Mutations in a nanobody designed against dethiobiotin synthase

The target is bacterial dethiobiotin synthase, with the sequence: MSGQIYFVSGIDTEIGKTYATGFLAKLWTEQGKKVITQKLIQTGNADISEDIQKHREIMGQGWFQEDHDKLTMPEIFSYPASPHLATRLDNREIDFQKIENATQTLAERFEIVLLEGAGGLGDIAYRYGYQR

The starting nanobody, numbered sequentially along its chain, is: QVQLVETGGGLVQPGGSLRLSCAASGFTLSTIYLGWARQVPGKGLEWVSYIDDPGNTYYQDSVKGRFTISRDNAKSTVYLQMNSLKPEDTAVYYCATFFFFRGDLIFIYSWGQGTQVTVSS

Folding the sequences together gives this model.
Amino acid sequence: MSGQIYFVSGIDTEIGKTYATGFLAKLWTEQGKKVITQKLIQTGNADISEDIQKHREIMGQGWFQEDHDKLTMPEIFSYPASPHLATRLDNREIDFQKIENATQTLAERFEIVLLEGAGGLGDIAYRYGYQR
Amino acid sequence: QVQLVETGGGLVQPGGSLRLSCAASGFTLSTIYLGWARQVPGKGLEWVSYIDDPGNTYYQDSVKGRFTISRDNAKSTVYLQMNSLKPEDTAVYYCATFFFFRGDLIFIYSWGQGTQVTVSS
């Protein structure tokens, strides 16, 4: 049975999204659910997503195997810029199929997957959430 | 866990109307509000409207006066009446739960859901 997948977004700030995502993951874990978080695209990091690290700190848990496997951080770009600019500076496109495959793998293993998207990417939720 | 199912999207001409509905079910966290968000092509996800526990309604400036959110008396369905639709209203509309976290308004919605609204001549 596939887990439930939710996007977490905010009206005002990107920082609020990260803390809210971690809090929801902690809350539902405490209610007995098997929960993990995913950052779809992380910019400004070389190897490990800072947002995922914050989620794990808030949840009070260490790294999941899925974090080591990068399923929770499928696209990481080094420049601290918008994904549009970061992809140009890294000379590399976003691999949406890789992101989707990672999300589906997490949904096969967890009851709840909380997705944190990068703010300002206009078509990610459209391409990802609306496409069948 | 909240489950949200959206219906009512479609293709309309500018100036037309559509009514979206969302069937909500599941357990409610305290101070969770229901409402709508939309993903506009080429732009980020943005909130549209929400209704709080007492029944007060809130609207983004670009839809104020044209859109009306309502809730049925049985509290299982939330509606968005969209009048005087414009091409810029074209988007995928999501029913969402809204809550305040540390002074920020946060909303969550189900992946793979949403209803397409297209306003085109």

Every structure and effect reported here rests on computational prediction rather than measurement.

The predicted consequence of Phe107→Thr is greatly weakened binding relative to the starting design, which serves as the reference. Phe107, in the binder's CDR3 loop, forms a backbone hydrogen bond with target Ser9 and rests against Ser9, Gly10 and Ile11. The threonine variant cannot be placed reliably on the target, so any explanation is tentative, but a short polar side chain may be unable to fill this space.

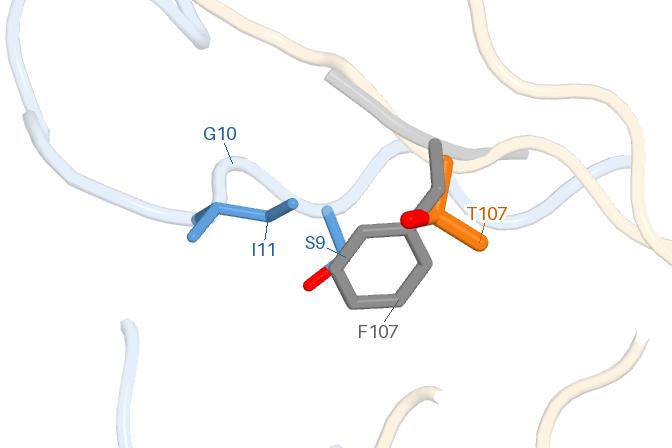
Phe107→Thr is shown with the old side chain in gray, the new one in orange and target Ser9, Gly10 and Ile11 in blue. Throughout, dashed lines are the polar contacts of just the one model drawn; the text follows the consensus of the predictions, so the two can differ.

The computed effect of Phe101→Glu on binding is detrimental. Phe101, also in CDR3, lies against Tyr19, Ala20 and Phe23 of a target helix. Glutamate keeps the first two and reaches Gly16 but loses Phe23, and binder Leu29 parts from target Leu27. New hydrogen bonds elsewhere do not compensate, suggesting that a charge is poorly suited to this largely nonpolar patch.

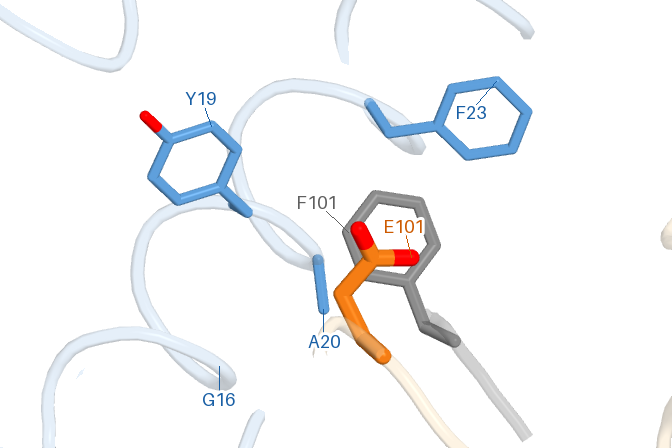
Phe101→Glu is shown with target Gly16, Tyr19, Ala20 and Phe23.

In the modelled complex, the Phe101→Leu variant binds about as favorably as the reference. Leucine retains the contacts with target Tyr19, Ala20 and Phe23, so the position appears to need hydrophobic bulk more than an aromatic ring. The reference keeps Phe101.

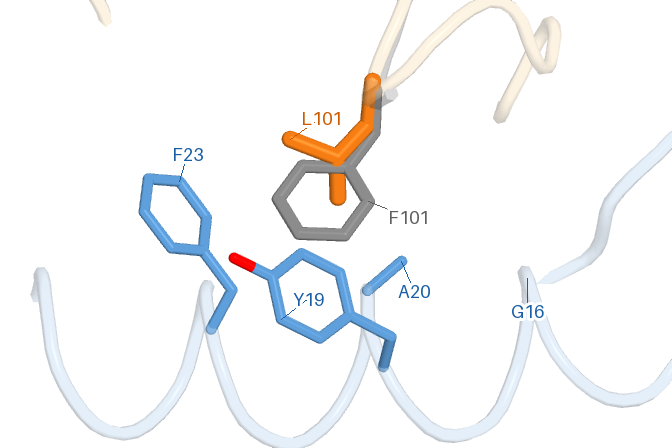
Phe101→Leu is shown with target Gly16, Tyr19, Ala20 and Phe23.

Tyr109→Asn is predicted to strengthen binding, and this variant becomes the reference. Both CDR3 residues pair through their backbone with Phe7, on a target strand. Tyrosine also leans against Phe7, whereas asparagine instead hydrogen-bonds to Tyr126 on a target helix. The smaller amide may help by supplying a polar contact while leaving the strand pairing intact.

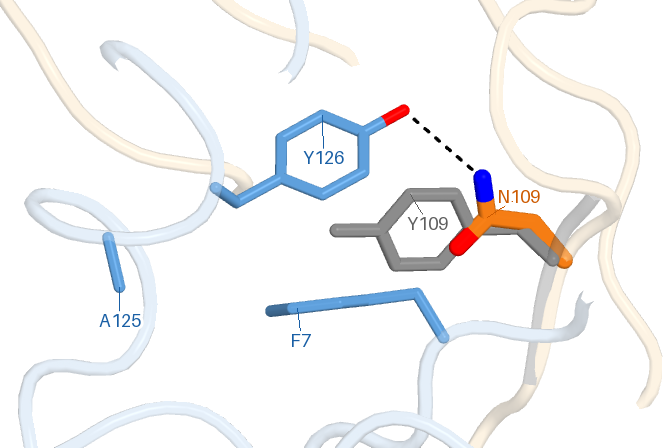
Tyr109→Asn is shown with target Phe7, Ala125 and Tyr126.

The effect of Asp104→Tyr on predicted binding is strongly detrimental. Asp104 in CDR3 touches and hydrogen-bonds to Thr13 in a target loop. Tyrosine gives this up to lie against target Ser9, Gly10, Gly16, Lys17 and Ala20, with a hydrogen bond to the Lys17 backbone, and the binder adopts a different pose. The ring is probably too large to fit the original arrangement.

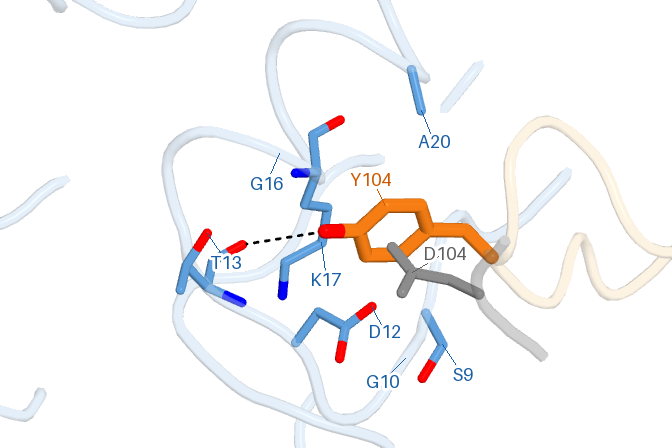
Asp104→Tyr is shown with target Ser9, Gly10, Asp12, Thr13, Gly16, Lys17 and Ala20, with the old binder laid onto the new pose.

The Leu29→Tyr + Asp104→Asn variant is expected to bind less favorably than the reference. Leu29 in CDR1 contacts target Leu27 and Asp104 bonds to target Thr13, but neither replacement has a stable partner. Tyrosine may fit the helix surface poorly, and a neutral amide may accept the hydrogen bond less well than a carboxylate. The two contributions cannot be separated.

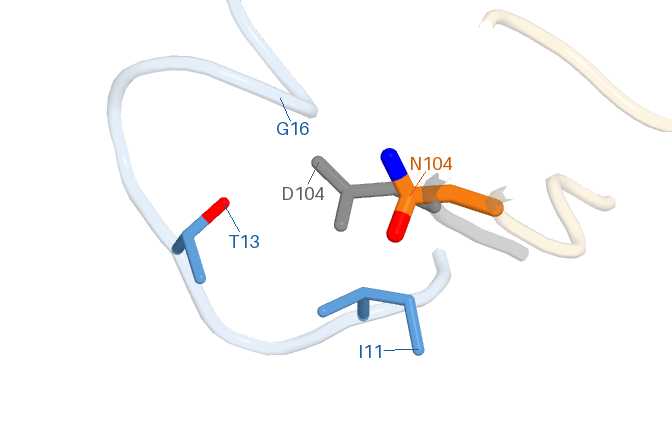
Asp104→Asn is shown with target Ile11, Thr13 and Gly16.

The computed consequence of Arg102→Thr is weakened binding. The long side chain of Arg102 in CDR3 lies against target Tyr19, whereas threonine makes no consistent contact with the target. This difference alone does not establish the cause of the decline.

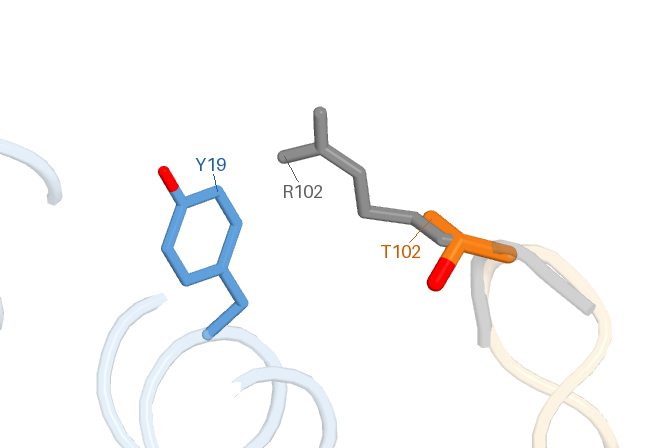
Arg102→Thr is shown with target Tyr19.

The predicted effect of Phe107→Met + Ser110→Arg is favorable, and both mutations enter the reference. Methionine, flexible and hydrophobic, preserves the backbone bond to target Ser9 and the packing against Ser9 and Ile11. Further along CDR3, serine only grazes target Ile5 and Tyr6, whereas arginine lies against Tyr6. Binder Val2 and Ile108 also gain contact with that ring. Better coverage of Tyr6 is a plausible explanation, although neither mutation can be credited individually.

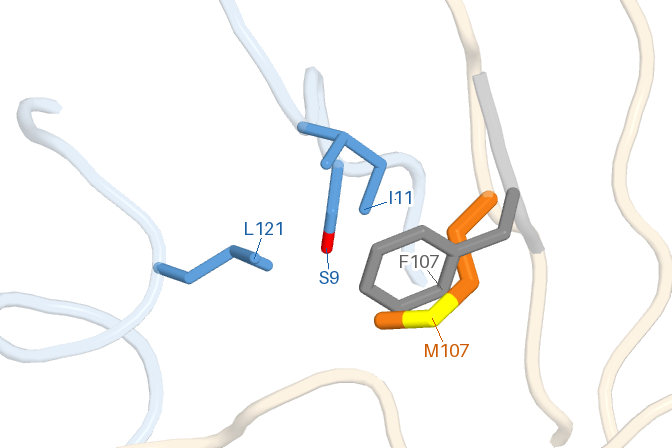
Phe107→Met is shown with target Ser9, Ile11 and Leu121.

Modelled in this new background, the Asp104→Tyr variant binds far less favorably than the reference. Aspartate here hydrogen-bonds to both Thr13 and the Gly16 backbone of the target. Tyrosine trades these bonds for one to the Lys17 backbone and contacts Gly10, Asp12, Gly16, Lys17 and Ala20, while binder Met107 loses its packing against target Ser9. Broader contact again seems a poor substitute for a compact hydrogen-bond acceptor.

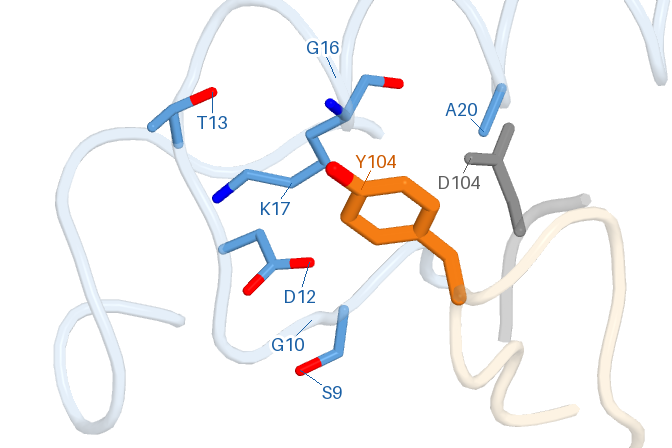
Asp104→Tyr is shown with target Ser9, Gly10, Asp12, Thr13, Gly16, Lys17 and Ala20, with the old binder superimposed on the new pose.

Arg102→Asp is predicted to leave binding essentially preserved, and the reference keeps arginine. Like threonine, aspartate loses target Tyr19 without finding another steady partner. Neither that contact nor a positive charge therefore seems essential, and the contacts do not explain why the two replacements differ.

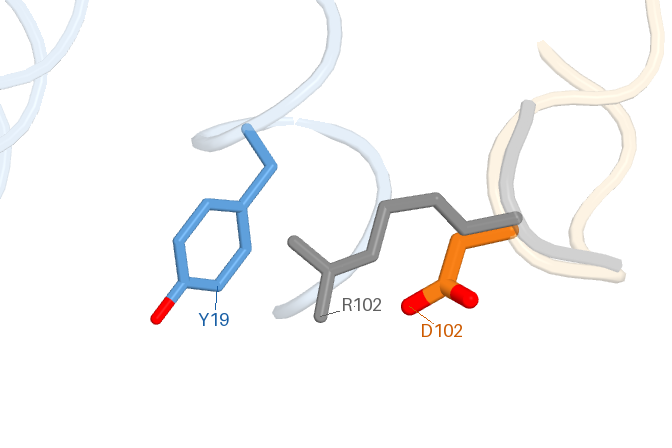
Arg102→Asp is shown with target Tyr19.

The modelled effect of Thr28→Pro on binding is favorable, making this variant the reference. Thr28 in CDR1 hydrogen-bonds to target Gln31, whereas proline nestles against Leu24, Leu27 and Trp28 on the same helix. Nearby, the backbone of binder Gly26 gains a hydrogen bond to target Trp28, and binder Phe27 reaches target Tyr6, although binder Val2 loses its bond to Tyr6. The nonpolar ring probably suits this hydrophobic face and may also stiffen the loop.

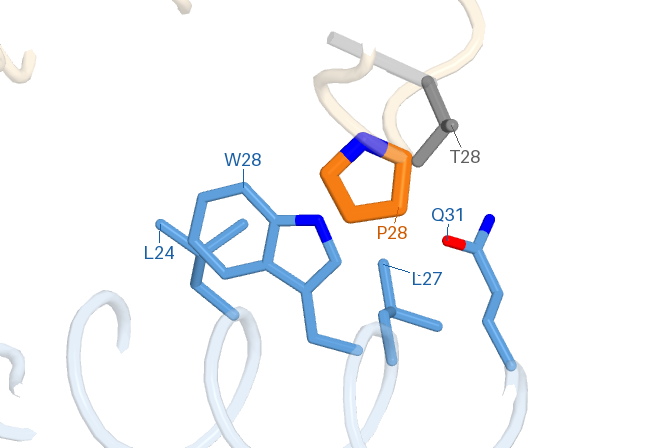
Thr28→Pro is shown with target Leu24, Leu27, Trp28 and Gln31.

In the predicted complex, the Ile108→Ala + Arg110→Lys variant binds less favorably than the reference. Ile108 in CDR3 packs against target Tyr6, whereas alanine merely brushes Phe7. Lysine retains arginine's contact with target Tyr6 but not that with Gln4, and binder Met107 loses packing against target Ser9. Thinner coverage of the strand may be responsible, with either or both mutations contributing.

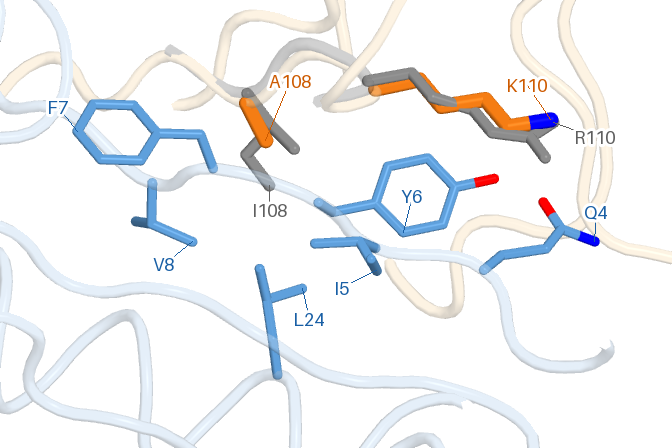
Ile108→Ala + Arg110→Lys is shown with target Gln4, Ile5, Tyr6, Phe7, Val8 and Leu24.

The expected consequence of Leu105→Ser is greatly weakened binding. Both CDR3 residues touch target Ile11 and pair with its backbone, so the local contacts do not account for the size of the effect. Serine presumably buries less of this hydrophobic side chain. Elsewhere, binder Met107 exchanges packing against target Ser9 for Leu121, and binder Trp111 loses target Tyr130.

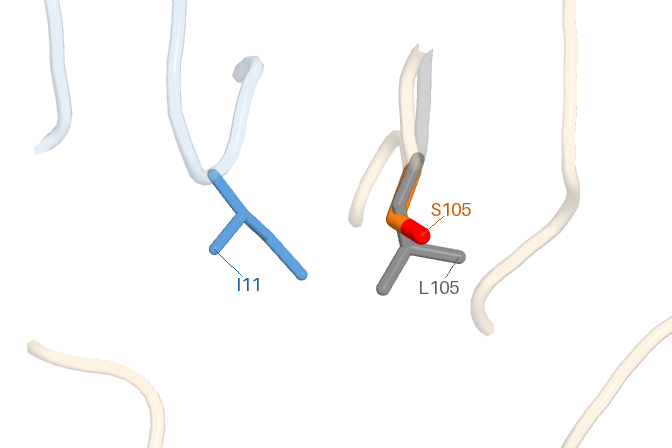
Leu105→Ser is shown with target Ile11.

The computed effect of Met107→Ser is strongly detrimental. Serine keeps the backbone pairing with target Ser9, adds hydrogen bonds to the Phe7 and Ser9 backbones and touches Val8, but loses methionine's packing against Ser9 and Ile11. The pose shifts, and binder Leu29 and Phe99 lose contacts with the target helix. Together with the threonine variant, this suggests that position 107 needs a large nonpolar side chain.

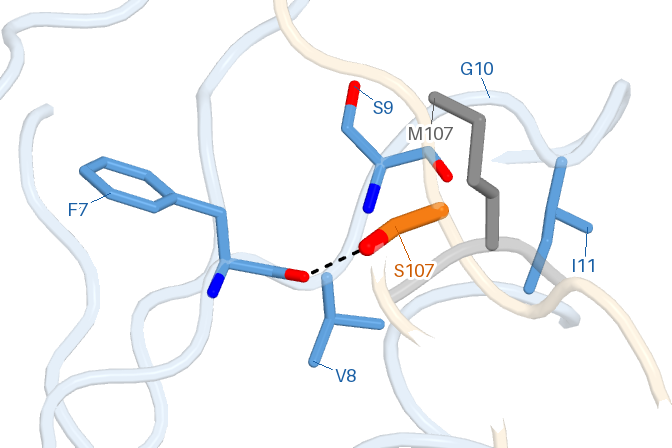
Met107→Ser is shown with target Phe7, Val8, Ser9, Gly10 and Ile11.

As modelled, the Leu29→Asn + Arg110→Ile variant binds less favorably than the reference. Leu29 now rests on target Phe23 and Leu24, whereas polar asparagine makes no lasting contact. Isoleucine keeps target Tyr6 but, unlike arginine, does not reach Gln4. The contacts from binder Gly26 to target Trp28 and binder Phe27 to target Tyr6 also disappear. A loosened CDR1 may contribute, but the two mutations are not resolved.

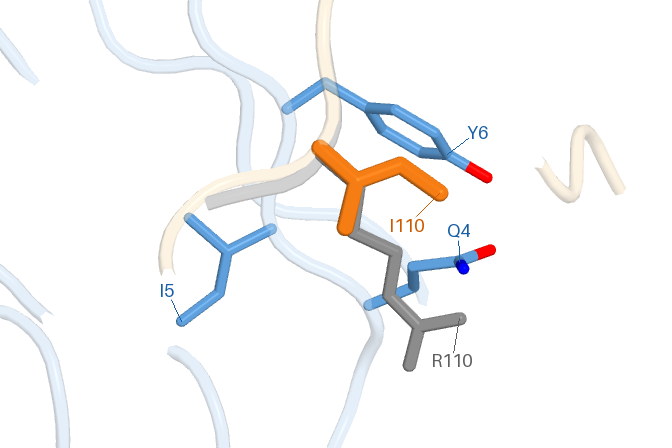
Arg110→Ile is shown with target Gln4, Ile5 and Tyr6.

The best design carries Thr28→Pro + Phe107→Met + Tyr109→Asn + Ser110→Arg. It has a confidently modelled interface and is predicted to bind far more favorably than the starting design. Its sequence is: QVQLVETGGGLVQPGGSLRLSCAASGFPLSTIYLGWARQVPGKGLEWVSYIDDPGNTYYQDSVKGRFTISRDNAKSTVYLQMNSLKPEDTAVYYCATFFFFRGDLIMINRWGQGTQVTVSS

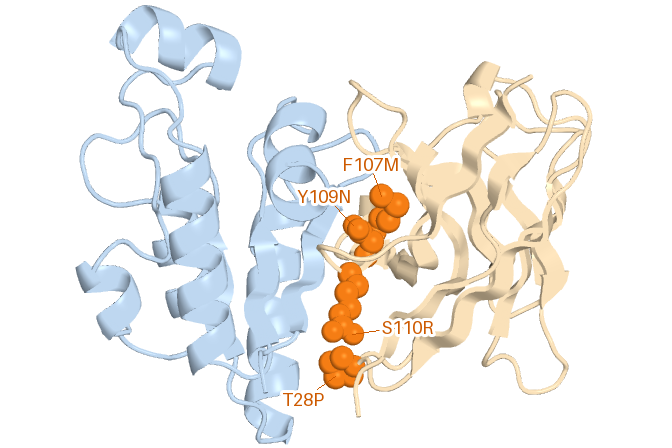
The final complex is shown with the target in pale blue, the binder in pale orange and the side chains that differ from the start as orange spheres.

For this target, the predictions favor an extended CDR3 in which binder residues 105, 107, 109 and 111 pair with the backbones of target Ile11, Ser9, Phe7 and Ile5, respectively. Hydrophobic side chains support this pairing: leucine at 105, methionine or phenylalanine at 107, and the unvaried Trp111. Asparagine is preferred to tyrosine at 109, although its bond to target Tyr126 is not seen in the final model. Binder Ile108 and Arg110 cover target Tyr6, and the helix from Tyr19 to Trp28 is best met by phenylalanine or leucine at binder position 101, proline at 28 and leucine at 29. The preferences at 29, 108 and 110 rest only on paired mutations. Position 104 favors aspartate, bonded to target Thr13 and Gly16.

The predictions disfavor small polar residues at 105 and 107, glutamate at 101, threonine at 102 and a bulky ring at 104, even where such substitutions add hydrogen bonds.